# Substitutions in an antibody Fv against a Rhodobacterales serine protease

The target is a serine protease from Rhodobacterales: MLNGFRAEQGLGTVAPSEKLEEAAMAHALDMMRGGFFDHRGSDGSDVMARVRRAGYGACAVAENIARGQGGLAEVMGDWVASPGHRANLSMPQVTGYGLVRAQGNIWVLVLGRDGC

The starting Fv, numbered sequentially along each chain, is: VH: DVQLQESGPSLVKPSQTLSLTCSVTGDSITRGHWSWIRKFPGNRLEYMGYVRYDGNTSYNPSLKSRISITRDTSKNQYYLDLNSVTTEDTATYYCANLLYNYWGQGTLVTVSA VL: DIVLTQSPATLSVTPGNSVSLSCRASQSVDNTYHWYQQKSHESPRLLIKYGRFRHSGIPSRFRGRGRGTRFRLSINSVETEDFGMYFCQQIGMNPDTFGGGTKLEIK

Computed backbone of the complex, before any changes:
Amino acid sequence: MLNGFRAEQGLGTVAPSEKLEEAAMAHALDMMRGGFFDHRGSDGSDVMARVRRAGYGACAVAENIARGQGGLAEVMGDWVASPGHRANLSMPQVTGYGLVRAQGNIWVLVLGRDGC
Amino acid sequence: DVQLQESGPSLVKPSQTLSLTCSVTGDSITRGHWSWIRKFPGNRLEYMGYVRYDGNTSYNPSLKSRISITRDTSKNQYYLDLNSVTTEDTATYYCANLLYNYWGQGTLVTVSA
Amino acid sequence: DIVLTQSPATLSVTPGNSVSLSCRASQSVDNTYHWYQQKSHESPRLLIKYGRFRHSGIPSRFRGRGRGTRFRLSINSVETEDFGMYFCQQIGMNPDTFGGGTKLEIK
């Protein structure tokens, strides 16, 4: 689904990354437990700090978050329809992603590139 | 490095309140979530609850009527109070930040007449 | 609450052999669970995060598998330092819950 969207834009594919998934999961659970919805973690971290904590040597990173969507198709459709979120999905330099859902339908997508 | 250390009495009488302190160094308790976990004789672990970065709490429903978790941000400490204890509350008590895997060493509290 | 049931309660093994420990959830937690080791008089040691990611410093002989309601922790070629208690913990639904533990002991 994500790579289908990127192919339509003439972009390279992104591959699942265990480190980006770990960072995404940590933030999703932080938001669930903290009862907040923000790119900033309860410890003051941003997405760059969280991916580096997971051992990802990021040179580029972006994050989309969502709450309430019951399935992948719905959340991807909403992100594609939202200009800021769509811009993140369309970043040409990213090569990897992590996508997770926590209790309460809290979704976190982290896109990144390492190795720079 | 972040370090957590439990302190408090090792012996509490039935019907009294069990009170413990967790002293945190290397990070601020105004960030993240700060938990209490206990291990019973027989090696069963029980999650008790946490205090959040903003001071709000979340408790295991099984303890909700008896538990209070509070904090003192000026001392960078957070506390466990467990009311009306019985011998079944005898356990090793740990403070922890489970999101980042920081654990104290644990303190054994025995509830005995 | 989500009940985690670990089996077997005790597992006796000769060092060098491999073992698999089971954890079953009363409802799906997908991959939002961890595995811990705990030796006598120590705090729990995180082994496997989110069902599959080894925590920093954990030997590759430890592996996690499974999503949903059935999870396994494998230990290839058990070493004498591996004996102790093993717990699964679910973290995807409040409150967090732990399994009852599996004691890994020398045969």
């Amino acid at each position: 689904m994500l790579n289908g969207f990127r192919a339509e834009q003439g972009l390279g594919t992104v591959a699942p990354s265990e480190k980006l998934e770990e960072a995404a999961m940590a933030h999703a659970l932080d938001m669930m437990r903290g009862g907040f919805f923000d790119h900033r973690g309860s410890d003051g971290s941003d997405v760059m700090a969280r991916v580096r904590r997971a051992g990802y040597g990021a040179c580029a990173v972006a994050e989309n978050i969502a709450r309430g969507q019951g399935g992948l198709a719905e959340v991807m459709g909403d992100w594609v329809a939202s200009p800021g979120h769509r811009a993140n999905l369309s970043m040409p330099q990213v090569t990897g992603y992590g996508l997770v859902r926590a209790q309460g339908n809290i979704w976190v997508l982290v896109l990144g590139r390492d190795g720079c | 490095d972040v370090q957590l250390q439990e302190s408090g009495p090792s012996l509490v009488k039935p019907s009294q309140t069990l009170s413990l302190t967790c002293s945190v160094t290397g990070d601020s308790i105004t960030r993240g979530h700060w938990s209490w976990i206990r291990k019973f004789p027989g090696n069963r672990l029980e999650y008790m609850g946490y205090v959040r970065y903003d001071g709000n709490t979340s408790y295991n429903p099984s303890l909700k009527s008896r538990i209070s978790i509070t904090r003192d941000t000026s001392k960078n400490q957070y506390y466990l109070d467990l009311n009306s204890v019985t011998t079944e509350d005898t356990a090793t008590y740990y403070c922890a930040n489970l999101l980042y895997n920081y654990w104290g060493q644990g303190t054994l509290v025995t509830v005995s007449a | 609450d989500i009940v985690l049931t670990q089996s077997p309660a005790t597992l006796s093994v000769t060092p060098g052999n491999s073992v698999s420990l089971s954890c079953r959830a009363s409802q799906s937690v997908d991959n939002t669970y961890h595995w811990y080791q705990q030796k006598s008089h120590e705090s729990p040691r995180l082994l496997i995060k989110y069902g599959r990611f080894r925590h920093s410093g954990i030997p590759s002989r430890f592996r996690g598998r499974g999503r949903g309601t059935r999870f396994r922790l494998s230990i290839n070629s058990v070493e004498t330092e591996d004996f102790g208690m093993y717990f699964c913990q679910q973290i995807g639904m409040n409150p967090d819950t732990f399994g009852g533990g599996t004691k890994l002991e020398i045969k």

All structures and binding outcomes here are computed predictions, and none has been tested by experiment.

1. Changing light-chain Arg52 to Lys and light-chain Met93 to Ile leaves predicted binding about the same. Lysine keeps the salt bridge to target Glu21, and isoleucine rests against target Gln103 as methionine does. Both substitutions conserve the chemistry of their contacts, which may explain the tie. The starting Fv remains the parent sequence, on which the next variant is built.

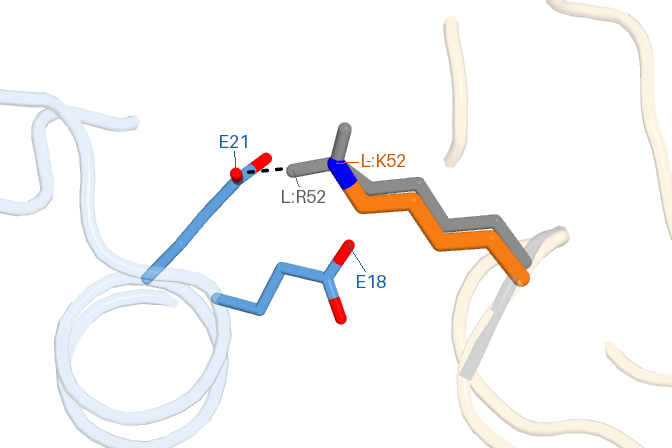
Light-chain Arg52 to Lys is shown near target Glu18 and Glu21, with the old side chain gray, the new one orange and the target residues blue. Only one of the repeated predictions is pictured each time, with dashes for its possible hydrogen bonds; the description keeps to bonds found in a majority of the models.

2. Predicted affinity following heavy-chain Gly32 to Arg and light-chain Met93 to Asp turns out far lower. In the parent sequence, the glycine forms a backbone-to-backbone hydrogen bond with target Ser42, and the methionine touches target Gln103. The variant cannot be placed reliably on the target, so its contacts are unknown. A bulky arginine might obstruct the close backbone approach, but the aspartate could also be responsible.

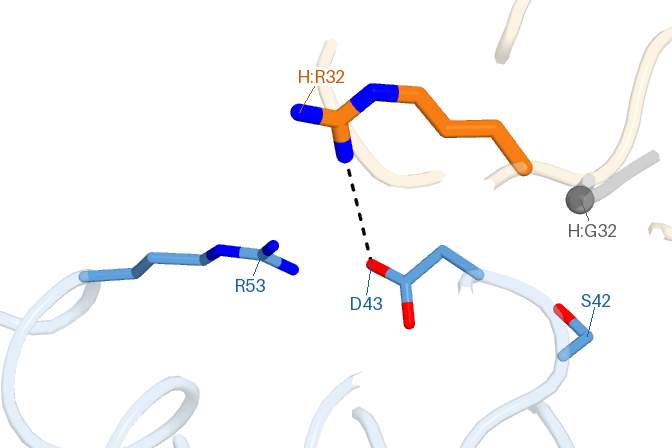
Heavy-chain Gly32 to Arg is shown with target Ser42, Asp43 and Arg53.

3. Given heavy-chain Tyr53 to Pro and light-chain Ile91 to Leu, modeled binding stays roughly level. Proline still touches target Ser42 but gives up the tyrosine's packing against target Phe36, and heavy-chain positions 52 and 53 both lose hydrogen bonds to the backbone of target Gly34. Leucine meets target Leu29 as isoleucine does. The contacts do not explain why these losses cost so little, and the parent sequence stands.

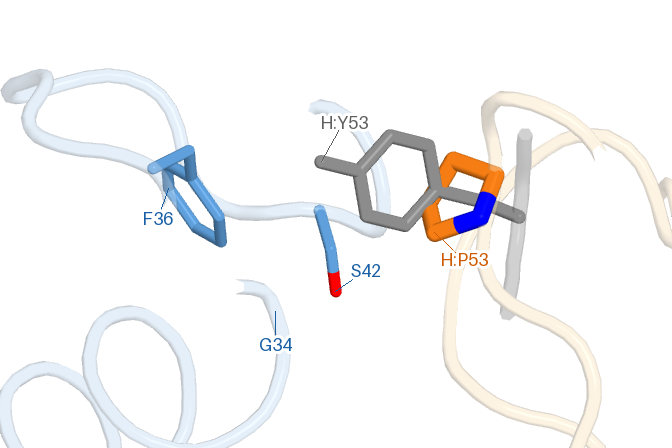
Heavy-chain Tyr53 to Pro is shown with target Gly34, Phe36 and Ser42.

4. With heavy-chain Thr57 to Ala and light-chain Ile91 to Leu in place, the binder is predicted to outperform the parent sequence. Neither residue at heavy-chain position 57 makes lasting contact with the target, and light-chain position 91 stays against target Leu29. Leucine's different branching may suit that hydrophobic neighbor, though an indirect effect of the alanine is also possible. Both substitutions enter the parent sequence.

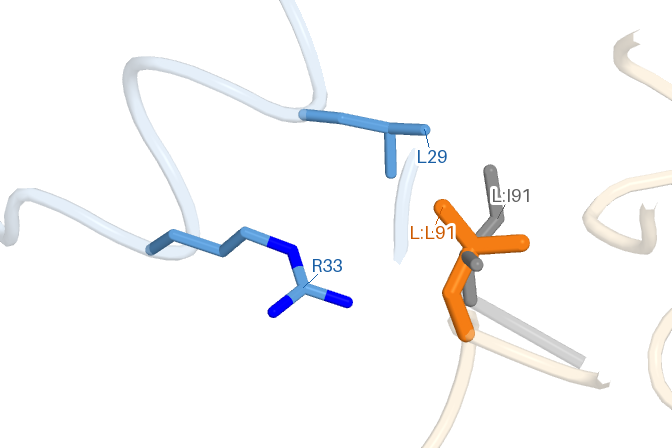
Light-chain Ile91 to Leu is shown with target Leu29 and Arg33.

5. Changing heavy-chain Tyr53 to Pro and light-chain Met93 to Leu weakens predicted binding. Tyrosine covers target Gly34, Phe36 and Ser42, whereas proline only grazes the serine. Heavy-chain Arg31 and Arg52 also lose hydrogen bonds to the target backbone. Since leucine preserves the contact with target Gln103, the proline is the likelier cause, and its partner substitution may have masked a similar cost in variant 3.

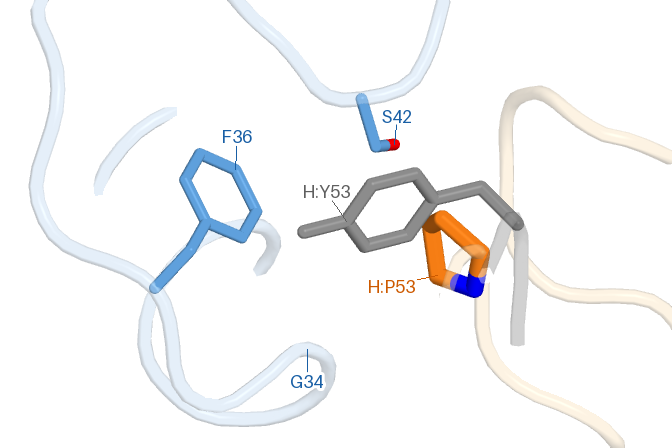
Heavy-chain Tyr53 to Pro appears beside target Gly34, Phe36 and Ser42.

6. Computed affinity following heavy-chain Arg31 to Gln and heavy-chain Tyr53 to Met turns out lower. Glutamine still touches target Asp43 but lacks the arginine's hydrogen bond to its backbone. Methionine reaches target Phe36 and Ser42 but not Gly34, which also loses its bond from heavy-chain Arg52. Either substitution could be loosening the hold on these target loops.

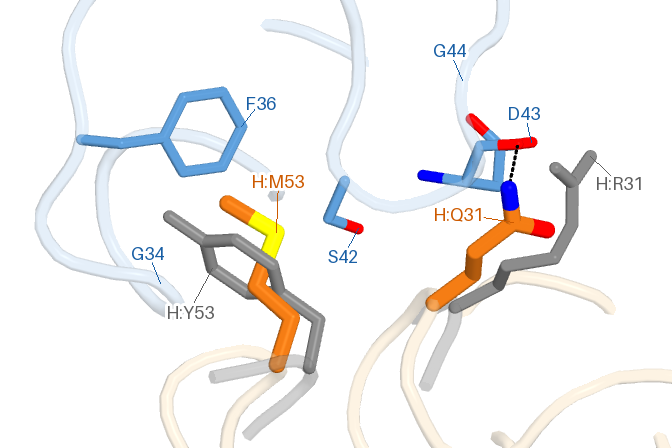
Heavy-chain Tyr53 to Met and Arg31 to Gln are shown with target Gly34, Phe36, Ser42, Asp43 and Gly44.

7. Given light-chain Lys49 to Pro and light-chain Tyr50 to Phe, predicted binding drops sharply. In the parent sequence, this framework lysine forms a salt bridge with target Glu22, while the tyrosine lies against target Met25 and Leu29. No dependable arrangement emerges for the variant complex. Proline removes the positive charge and constrains the backbone, so it is plausibly more disruptive than the loss of a hydroxyl group.

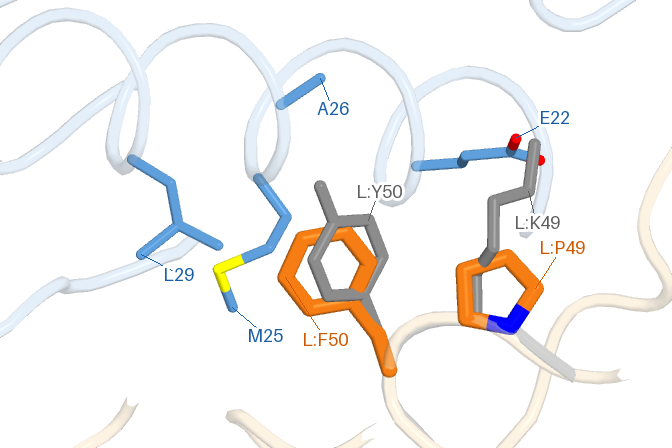
Light-chain Tyr50 to Phe and Lys49 to Pro are shown with target Glu22, Met25, Ala26 and Leu29, with the variant superimposed on the parent's pose.

8. With heavy-chain Gly32 to Ser and light-chain Asn31 to Met in place, the binder is expected to outperform the parent sequence. Serine retains the backbone-to-backbone hydrogen bond with target Ser42 and adds a further bond to that residue. Methionine, like the asparagine, only brushes target Glu21. Elsewhere, heavy-chain Leu99 gains contact with target Asp30, heavy-chain Arg52 moves its hydrogen bond from the backbone of target Gly34 to that of Arg33, and heavy-chain Arg31 loses its bond to target Asp43. A small polar residue seems to suit the close approach to target Ser42, although its effect is not isolated. Both substitutions are carried forward.

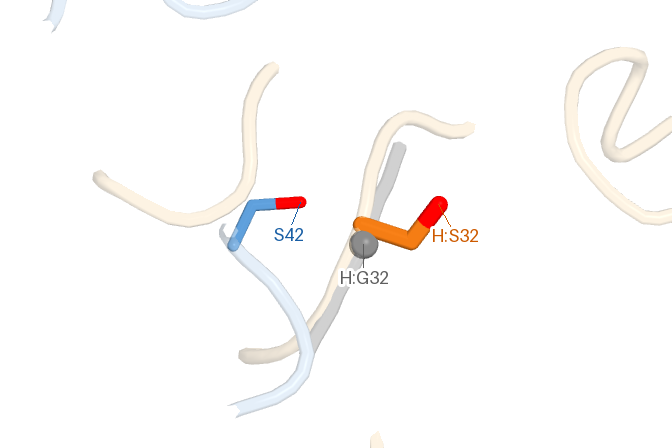
Heavy-chain Gly32 to Ser is shown with target Ser42.

9. Changing heavy-chain His33 to Ala and heavy-chain Tyr53 to Leu greatly weakens modeled binding. Histidine hydrogen-bonds to both the side chain and the backbone of target Asp30, while alanine keeps only the packing against target Arg33. Heavy-chain Ser32 and Tyr50 lose hydrogen bonds too. Leucine preserves the tyrosine's packing and adds a backbone bond to target Gly34, which suggests that the missing histidine matters more.

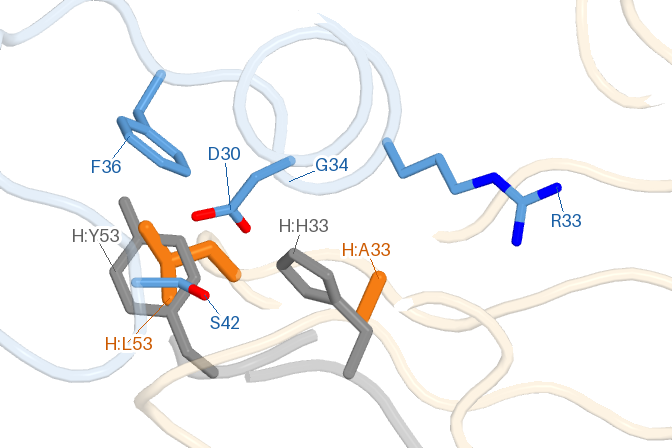
Heavy-chain Tyr53 to Leu and His33 to Ala are shown with target Asp30, Arg33, Gly34, Phe36 and Ser42.

10. Predicted affinity following heavy-chain Arg31 to Ser and light-chain Leu91 to Ile comes out lower. The new serine gains a backbone hydrogen bond with target Asp43, but neighboring heavy-chain Ser32 loses its bonds to target Ser42. Isoleucine keeps contact with target Leu29 without the leucine's backbone bond to target Arg33. The losses appear to outweigh the gain, so a new bond is best judged together with its surroundings.

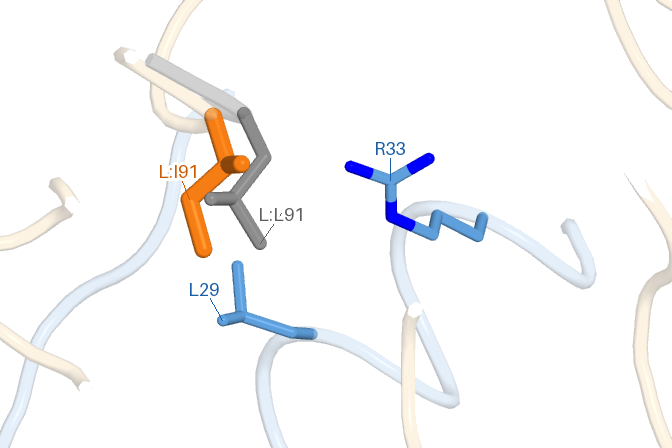
Light-chain Leu91 to Ile is shown with target Leu29 and Arg33.

11. Given heavy-chain Ser32 to Arg and light-chain Phe53 to Lys, computed binding falls steeply. Arginine trades the bonds to target Ser42 for a salt bridge with target Asp43, but it sits near the like-charged target Arg53, and heavy-chain Tyr100 loses its hold on that aspartate. Lysine gains a salt bridge to target Glu22 and a hydrogen bond to the backbone of target Ala54, while surrendering the ring's packing against target Glu18 and Glu21. The new charge pairs apparently cannot make up for the repulsion and lost contacts.

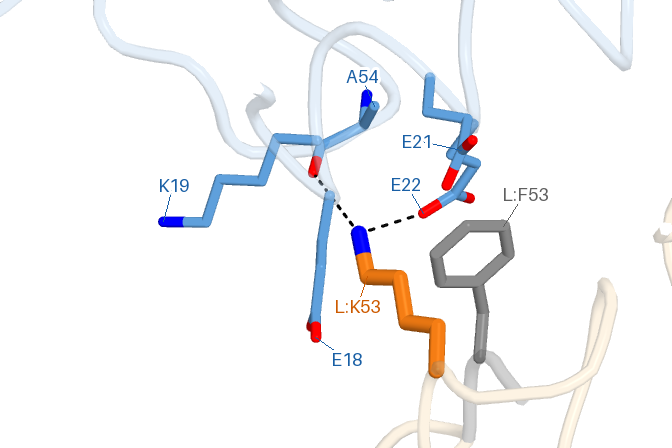
Light-chain Phe53 to Lys is shown with target Glu18, Lys19, Glu21, Glu22 and Ala54.

12. With heavy-chain His33 to Trp and light-chain Tyr50 to Phe in place, the binder roughly matches the parent sequence in predicted affinity. Tryptophan, which also has a ring NH, keeps a hydrogen bond to target Asp30 and adds contact with target Leu29. Phenylalanine covers target Met25, Ala26 and Leu29 just as tyrosine does, so the hydroxyl looks dispensable, which points again to the proline in variant 7. Other hydrogen bonds come and go, and neither substitution is kept.

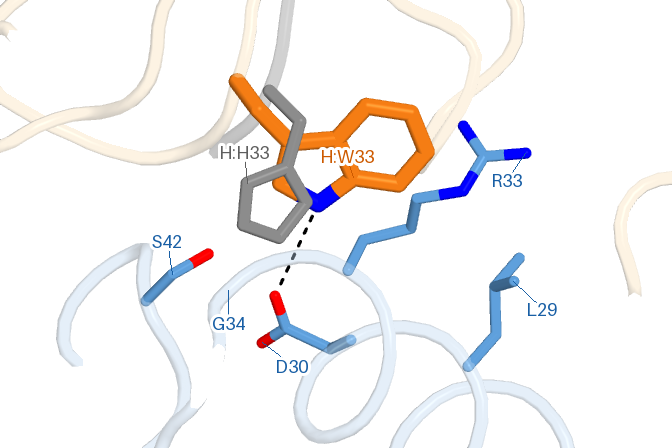
Heavy-chain His33 to Trp is shown with target Leu29, Asp30, Arg33, Gly34 and Ser42.

13. Changing heavy-chain His33 to Ala and heavy-chain Leu99 to Asp severely weakens predicted binding. Both original residues contact target Asp30, and neither replacement does. The new aspartate lies near target Asp43, the binder shifts position, and heavy-chain Ser32 loses its bonds to target Ser42. Removing a hydrogen-bond donor and adding negative charge probably both disagree with this acidic patch.

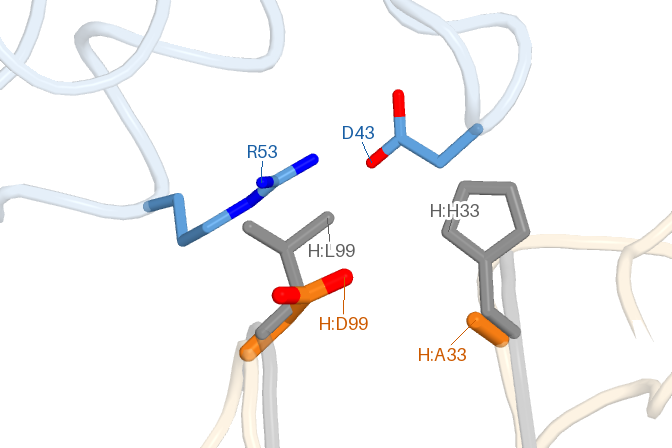
Heavy-chain His33 to Ala and Leu99 to Asp are shown with target Asp43 and Arg53, with the parent superimposed on the variant's pose.

14. Modeled affinity following light-chain Tyr33 to Phe and light-chain Arg52 to Lys turns out higher. Neither aromatic residue touches the target consistently, and lysine preserves the salt bridge to target Glu21. Light-chain Lys49 gains packing against target Glu22, but the contacts otherwise explain little. The same lysine substitution is part of the tie in variant 1, so an indirect effect of the phenylalanine is possible. Both substitutions join the parent sequence.

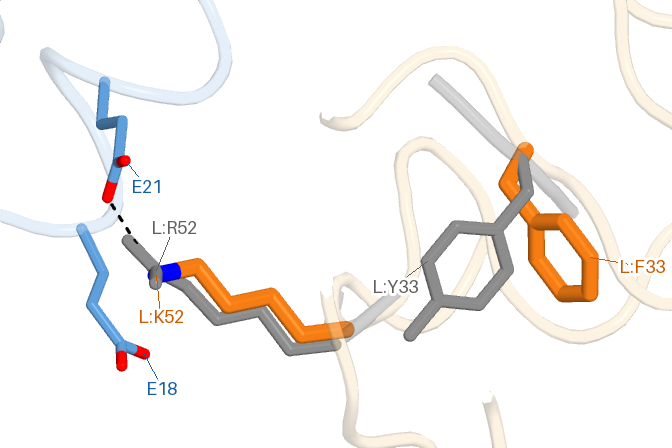
Light-chain Arg52 to Lys and Tyr33 to Phe are shown with target Glu18 and Glu21.

15. Given heavy-chain His33 to Ala and heavy-chain Tyr53 to Leu in this updated parent sequence, predicted binding drops sharply. As in variant 9, leucine maintains the packing against target Gly34, Phe36 and Ser42, while alanine forfeits the hydrogen bonds to target Asp30. Heavy-chain Ser32 again loses its bonds to target Ser42, suggesting that the histidine also helps position its neighbor. The variant is discarded.

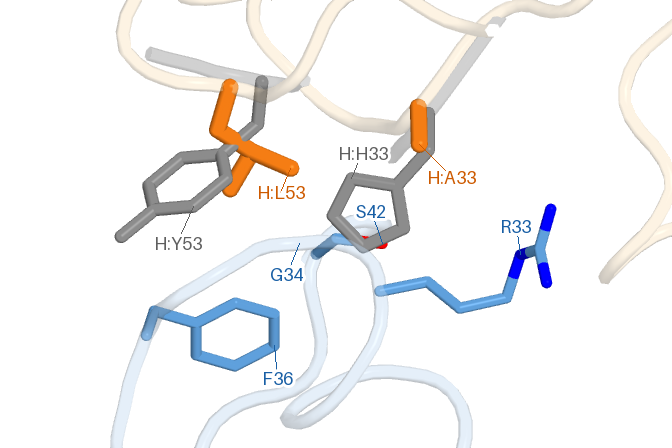
Heavy-chain Tyr53 to Leu and His33 to Ala are shown with target Arg33, Gly34, Phe36 and Ser42, with the parent superimposed on the variant's pose.

The best design overall is variant 14, which has a confidently modeled interface and is predicted to bind far better than the starting Fv. It carries heavy-chain Gly32 to Ser and Thr57 to Ala, together with light-chain Asn31 to Met, Tyr33 to Phe, Arg52 to Lys and Ile91 to Leu.

Its sequence is: VH: DVQLQESGPSLVKPSQTLSLTCSVTGDSITRSHWSWIRKFPGNRLEYMGYVRYDGNASYNPSLKSRISITRDTSKNQYYLDLNSVTTEDTATYYCANLLYNYWGQGTLVTVSA VL: DIVLTQSPATLSVTPGNSVSLSCRASQSVDMTFHWYQQKSHESPRLLIKYGKFRHSGIPSRFRGRGRGTRFRLSINSVETEDFGMYFCQQLGMNPDTFGGGTKLEIK

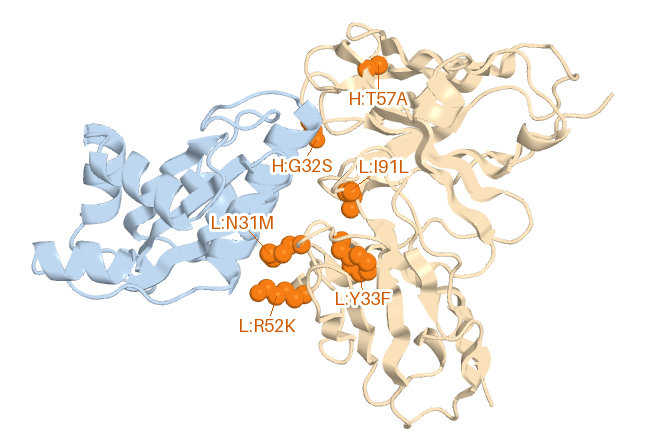
The final complex shows the target in pale blue and the binder in pale orange, with side chains that differ from the start as orange spheres.

Because the substitutions come in pairs, the preferences at single positions are inferences. In the heavy chain, the predictions favor a small residue such as serine at 32 beside target Ser42, and a hydrogen-bonding ring, histidine or tryptophan, at 33 facing target Asp30. The best design also retains bulky heavy-chain Tyr53 over target Gly34 and Phe36, uncharged heavy-chain Leu99 against target Leu29 and Asp30, and heavy-chain Tyr100 bonded to target Asp43 and Arg53.

In the light chain, the predictions favor an aromatic ring at 50 and leucine at 91 around target Leu29, with Phe53 of the same chain lying across the glutamates of the target helix. Complementary charges surround this packing: light-chain Lys49 meets target Glu22, light-chain Lys52 and Arg67 meet target Glu21, and light-chain Asp96 meets target Arg33. The predictions argue most strongly against variants with arginine at heavy-chain 32, alanine at heavy-chain 33, aspartate at heavy-chain 99 or proline at light-chain 49.